Client: A tryptophan sits among tyrosines and phenylalanines at this site on ommochrome-binding protein from Papilionoidea.

The target sequence is: MRLLVILLLAVSIKARHIEKECTGIVVNDILQNEEILKTHVMSPYQLAMDYDTNTLFYSYSTEDSNVFQSAYLNLKTNEFGNIPGIAGGFANAVDNKKNTVYLGGKDGIYEFNYNSKTAQRLDITDDNIWQLIYKDKLYYSKYPEEHAYIFQNGRVERVPELINTRAMLLCVDDYNNIYFSNSSGLFIHKKANDAVIHIGDFNVNGFTYDVHGDIFFSTPDGIFSIDVAKKEVRNVAKIESVSVYGVAIDITGNIIYASEDSIIRLKPSAKNCPTEDATVTFY

The starting minibinder is: MDGNRELTEDDFHEILEEFSDYFDEADLDELRDFLDDVMDRYPRDADLIRKFLEKMAELGEKRGKISAPLFYMQFRRFVQNNPEMREIFRENR

How do they meet?

Consultant: That tryptophan is target W130, and binder helix 4 lays P69, L70, Y72 and M73 across the aromatic patch it belongs to. The preceding loop meets target N66, while helix 2 supplies salt bridges. All structures and outcomes here are computed, so read every effect on binding as a prediction.

Client: What does S67T/M73E/R77K do?

Consultant: The modelled interaction gets much weaker, with no reliable placement of the binder. In the parent sequence, S67 and R77 hydrogen-bond to the target, and M73 rests against target Y45, F68, F90 and Y245. Burying a carboxylate among those rings is probably costly, though the edits are not separated.

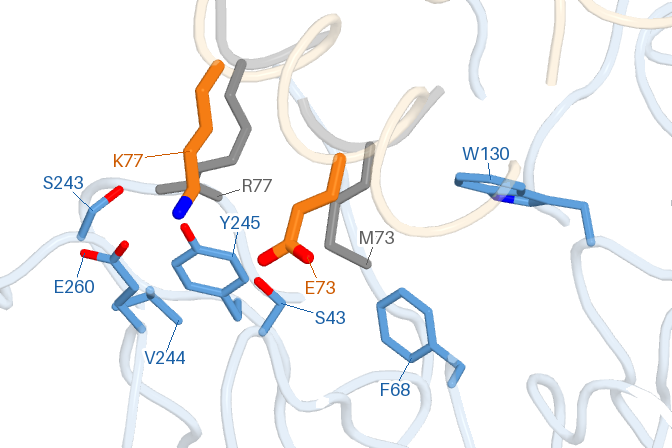
R77K and M73E on the parent pose near target F68, W130 and Y245, with old side chains gray, new ones orange and target residues blue. Only one of the repeated predictions is pictured each time, with dashes for its possible hydrogen bonds; the description keeps to bonds found in a majority of the models.

Client: And I66M/R76N?

Consultant: This gives a far weaker modelled interaction and no dependable pose. Binder loop residue I66 touches target N66, and R76 on helix 4 reaches target M168. Asparagine may be too short for that reach, but either edit could be responsible.

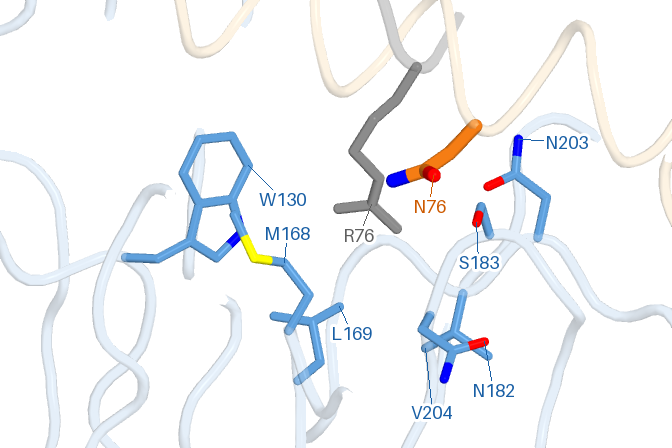
R76N near target W130, M168 and N203.

Client: What about P69Q alone?

Consultant: The modelled interaction weakens sharply, leaving the pose uncertain. P69, near the start of helix 4, nestles against target F68, F90 and Y143. Its compact, rigid ring probably suits both the helix start and those aromatics better than a flexible, polar glutamine.

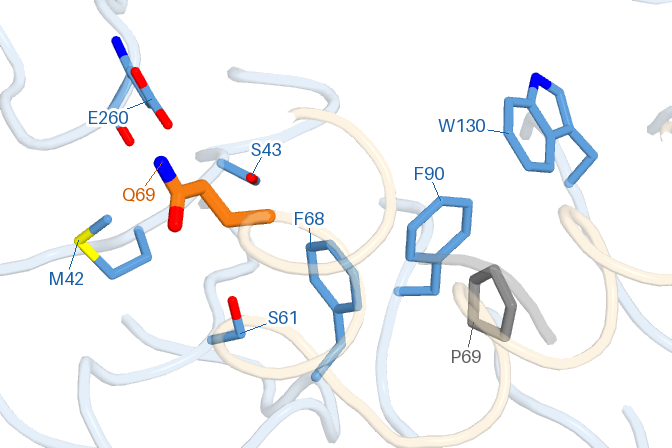
P69Q on the parent pose near target F68, F90 and W130.

Client: How does E30D/S67D/L70Q fare?

Consultant: The modelled interaction gets stronger, and this variant becomes the parent sequence. Q70 keeps leucine's contacts with target N66 and F68, while its amide adds hydrogen bonds to target S61 and the N66 backbone. D67 trades serine's bond to that backbone for contact with target V67, and shortening E30 on helix 2 loses a bond to target N128. Q70 plausibly helps, but no edit is isolated.

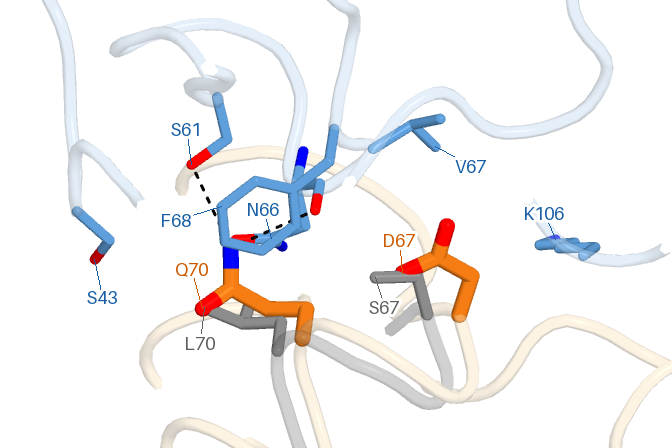
L70Q and S67D near target S61, N66, V67 and F68.

Client: What happens with D67Y/E87K?

Consultant: A much weaker modelled interaction results, without a trustworthy pose. In the parent sequence, D67 lies against target V67, and E87 on helix 5 hydrogen-bonds to target S183. Either a bulky ring in the loop or the charge reversal might disrupt that arrangement.

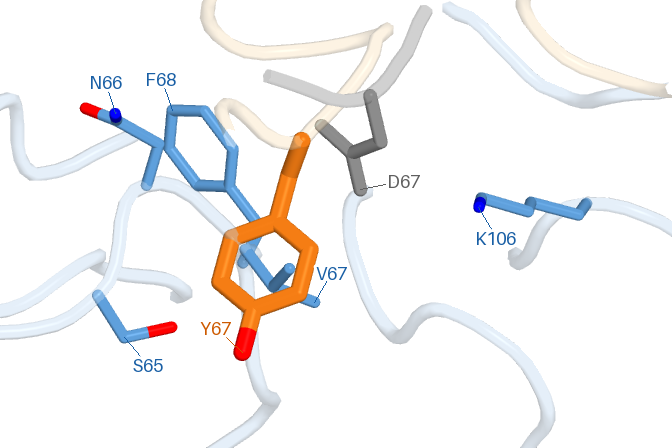
D67Y on the parent pose near target N66, V67 and K106.

Client: And L59F/Q70D?

Consultant: The modelled interaction becomes far weaker. D70 forms a salt bridge with target K106 but gives up glutamine's bonds to target S61 and N66. On helix 3, F59 leans on target E63, S65 and N66 in place of L59's backbone bond to N66. The binder moves and its R63 loses hydrogen bonds too, so the new charge pair apparently cannot repay the disrupted network.

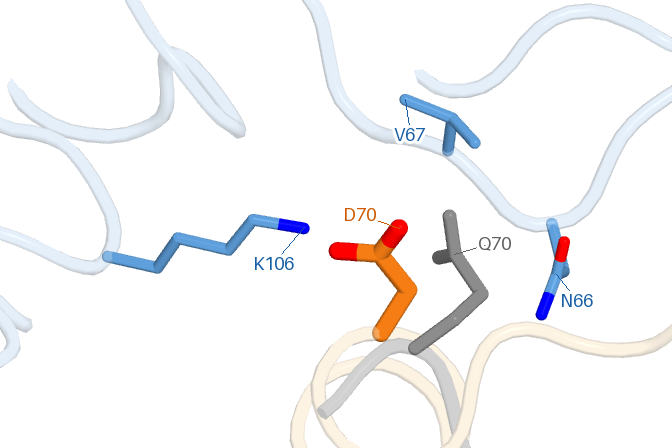
Q70D near target N66, V67 and K106, with the old binder laid onto the new pose.

Client: What does D37V do on helix 2?

Consultant: The modelled interaction is essentially unchanged, and the parent sequence keeps D37. Valine exchanges a salt bridge with target R166 for nonpolar contact with target P144. Binder R41 gains bonds to the target backbone, and binder R76 pairs with target E146, so gains may offset the loss.

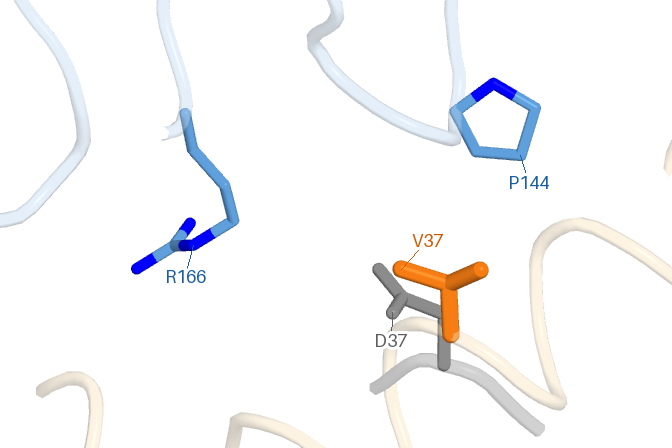
D37V near target P144 and R166.

Client: How about L59K/G60R/D67K?

Consultant: This variant greatly weakens the modelled interaction and has no clear placement. In the parent sequence, L59 bonds through its backbone to target N66, G60 just grazes that residue, and D67 meets target V67. Three added positive charges may repel one another or nearby target K106, although their individual effects are unknown.

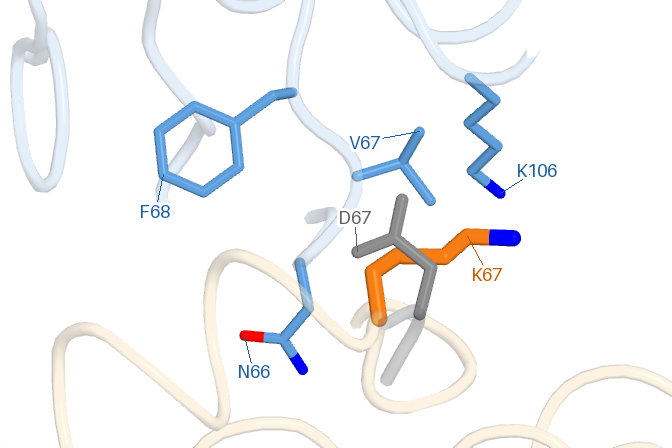
D67K on the parent pose near target N66, V67, F68 and K106.

Client: And F52L on helix 3?

Consultant: It strengthens the modelled interaction and joins the parent sequence. Neither side chain touches the target consistently, so direct contacts do not explain this. A smaller residue may let the helices settle differently. The pose changes: binder D47 pairs with target R166 and binder R50 bonds to the target P144 backbone, while helix 2 loses salt bridges to target K106 and E146.

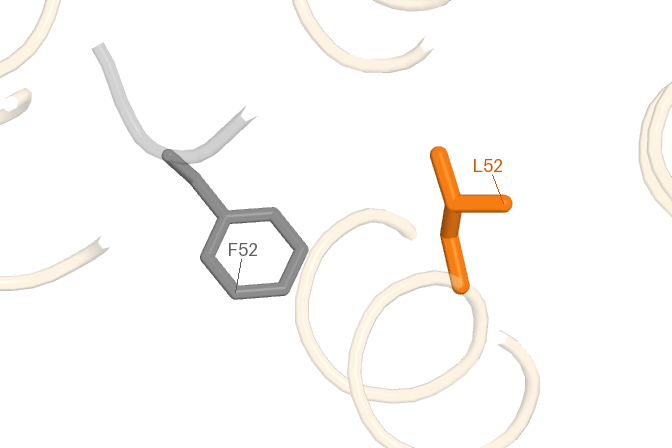
F52L with the old binder laid onto the new pose and no target residue near enough to draw.

Client: What does Y22D/A68V/F75R do?

Consultant: The modelled interaction is far weaker, and the binder cannot be placed reliably. Y22 on helix 1 only brushes target N66, and A68 on helix 4 has no lasting contact, but binder F75 rests on target Y143. Replacing two aromatic rings with charges could damage that packing or the binder's own fold.

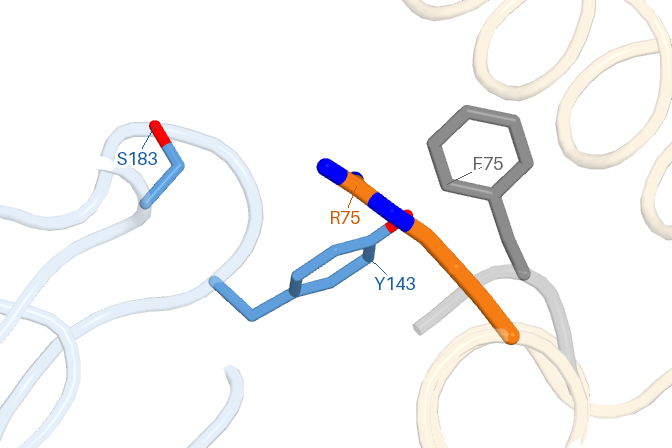
F75R near target Y143 and S183.

Client: And Q70F/Q80M, both on helix 4?

Consultant: Together they give a stronger modelled interaction, and both enter the parent sequence. F70 loses glutamine's hydrogen bond to target S61 but spreads its ring over target S61, N66, V67 and F68. M80 likewise replaces a hydrogen bond to target N203 with packing. Binder Y22 settles against target N66 and binder R77 bonds to target S43, while binder E61 loses a salt bridge to target K106. Broader nonpolar contact may outweigh the lost polar bonds, though neither edit can be credited alone.

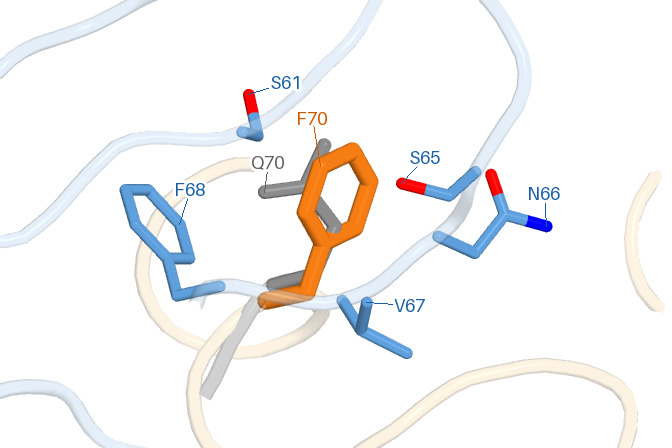
Q70F near target S61, N66, V67 and F68.

Client: What happens with S20K/D24E/P69Q?

Consultant: The modelled interaction weakens greatly. Binder positions 20, on helix 1, and 24, in the following loop, make no consistent contact before or after. Q69 still touches target F90 and adds a bond to the target G88 backbone, but loses proline's contacts with target K106 and N128. Binder D47 also parts from target R166. Given its earlier effect alone, P69Q is the likeliest cause.

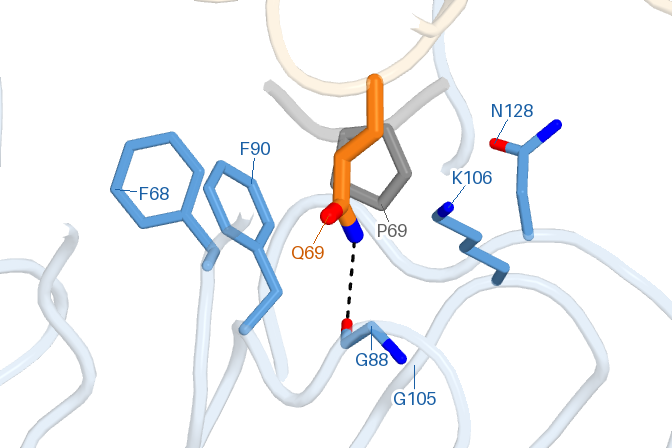
P69Q near target G88, F90, K106 and N128.

Client: What about D67S, restoring the starting residue?

Consultant: That single edit makes the modelled interaction much weaker. In this parent sequence, D67 forms a salt bridge with target K106. Serine keeps the contacts with target N66 and V67, even adding a bond to the N66 backbone, but cannot supply the charge. The binder shifts, and helix 3 loses bonds to target R166 and P144, suggesting that the aspartate helps hold the whole pose.

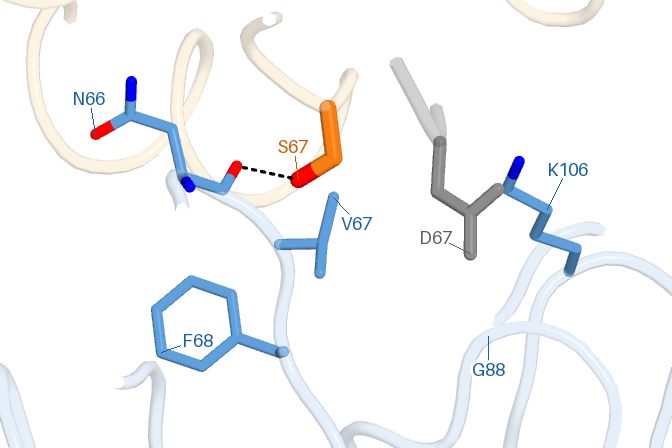
D67S near target N66, V67 and K106.

Client: How does Y22A/Q74L/R77K fare?

Consultant: Its modelled interaction is far weaker. A22 loses tyrosine's contact with target N66, while position 74 on helix 4 has no regular partner either way. R77 bonds to target S43 and lies along target Y245, whereas K77 only bonds to Y245. The binder reorients, with its E9 and D10 replacing D47 at target R166. Losing either Y22 or R77 could plausibly release the earlier pose.

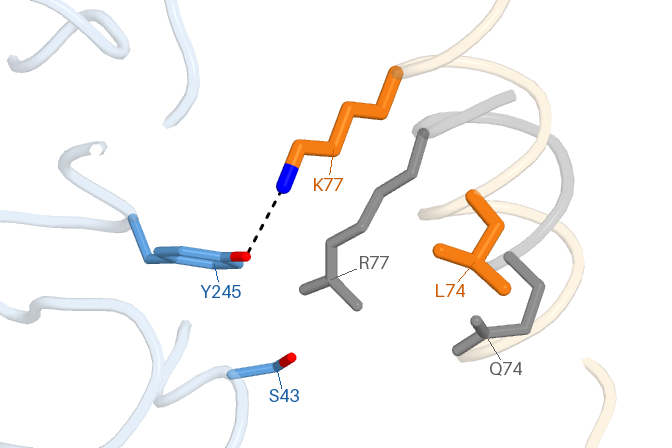
R77K and Q74L near target S43 and Y245.

Client: And L53M/E54Q/P69K?

Consultant: The modelled interaction gets much weaker. L53 and E54 on helix 3 both touch target P144, and neither replacement keeps that contact. K69 stays against target F90, leaves target K106, reaches target W130 and Y143, and bonds to target N128 and the I129 backbone. The pose moves, so those new contacts may come at the expense of proline's fit and the seating of helix 3.

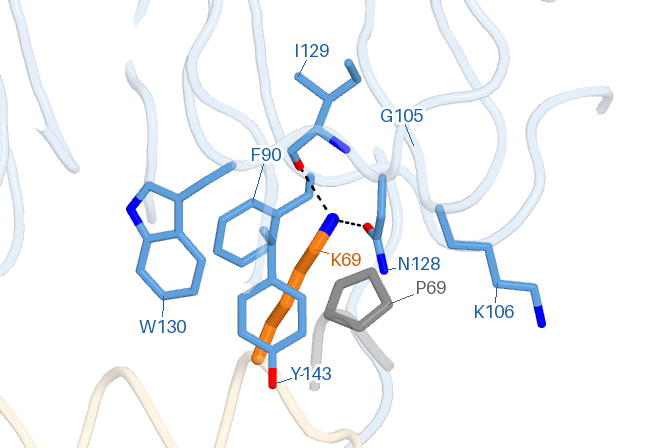
P69K near target F90, N128, I129, W130 and Y143.

Client: What does L53M/E61K/M73L do?

Consultant: It sharply weakens the modelled interaction. M53 again loses target P144, and K61 on helix 3 gives up glutamate's faint contact with target K106 and N128. L73 keeps target Y45, F68 and W130 but misses F90. Branched leucine probably spans this patch less well than the longer methionine, though the other edits may contribute.

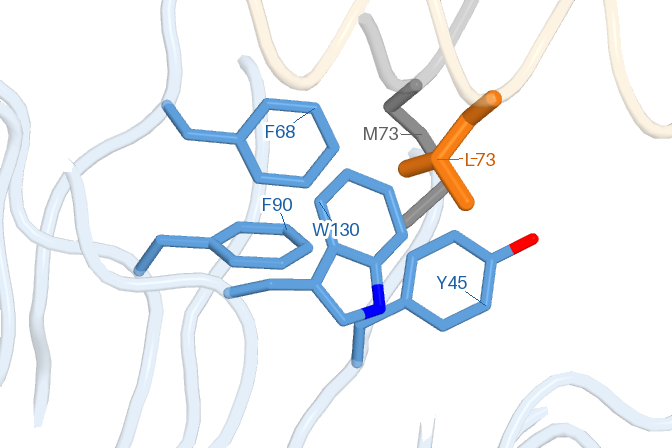
M73L near target Y45, F68, F90 and W130.

Client: And Y72L/M73W/F89K?

Consultant: The modelled interaction becomes far weaker, with no credible pose. In the parent sequence, Y72 covers target W130, Y143 and P144, M73 fits among the aromatic rings, and F89 on helix 5 merely skims target S183. Leucine may cover too little and tryptophan may overfill the space, but these effects are not separated.

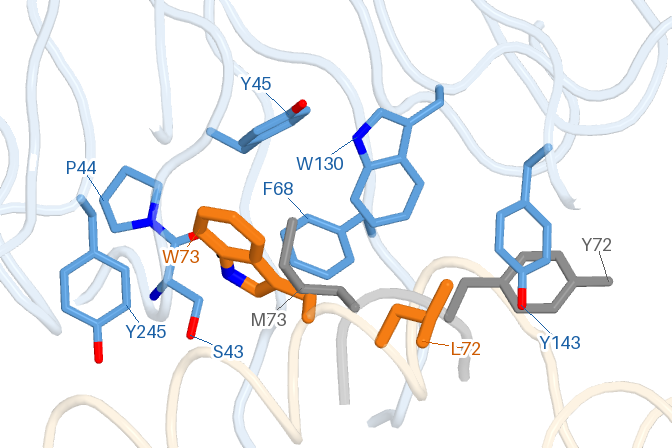
M73W and Y72L near target Y45, F68, W130 and Y143.

Client: Which design comes out best overall?

Consultant: The variant carrying E30D/F52L/S67D/L70F/Q80M, whose modelled interaction is much stronger than the starting design's and whose interface is predicted with confidence.

Its sequence is: MDGNRELTEDDFHEILEEFSDYFDEADLDDLRDFLDDVMDRYPRDADLIRKLLEKMAELGEKRGKIDAPFFYMQFRRFVMNNPEMREIFRENR

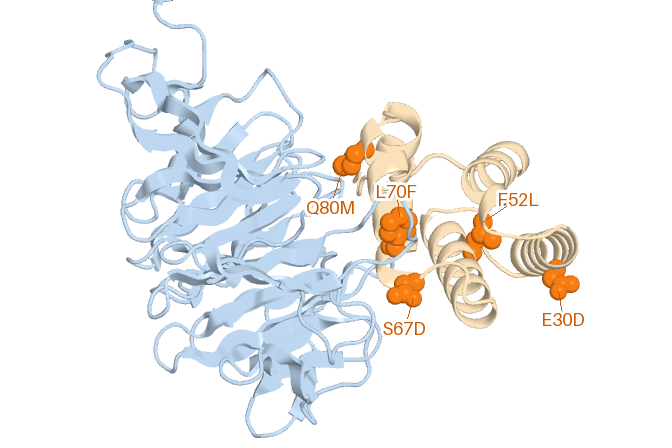
The final complex, with the target pale blue, the binder pale orange and side chains that differ from the start as orange spheres.

Client: So what does this target want from a binder?

Consultant: The predictions favor a helix fitted closely to the aromatic patch around target W130. That means compact proline at binder position 69, aromatic rings at 70 and 72, and flexible methionine at 73, supported by F75, M80 and the long arginines at 76 and 77. They also favor an aspartate at binder position 67 facing target K106, and helix 3 seated against target P144 and R166, apparently helped indirectly by binder L52.

Single edits support L52, D67 and P69 most directly, while the other preferences rest on contacts and combined edits. The predictions argue against replacing that proline with a long polar side chain, removing the negative charge at binder position 67, putting an acid at 70 or 73, or swapping M73 for a branched or much bulkier residue.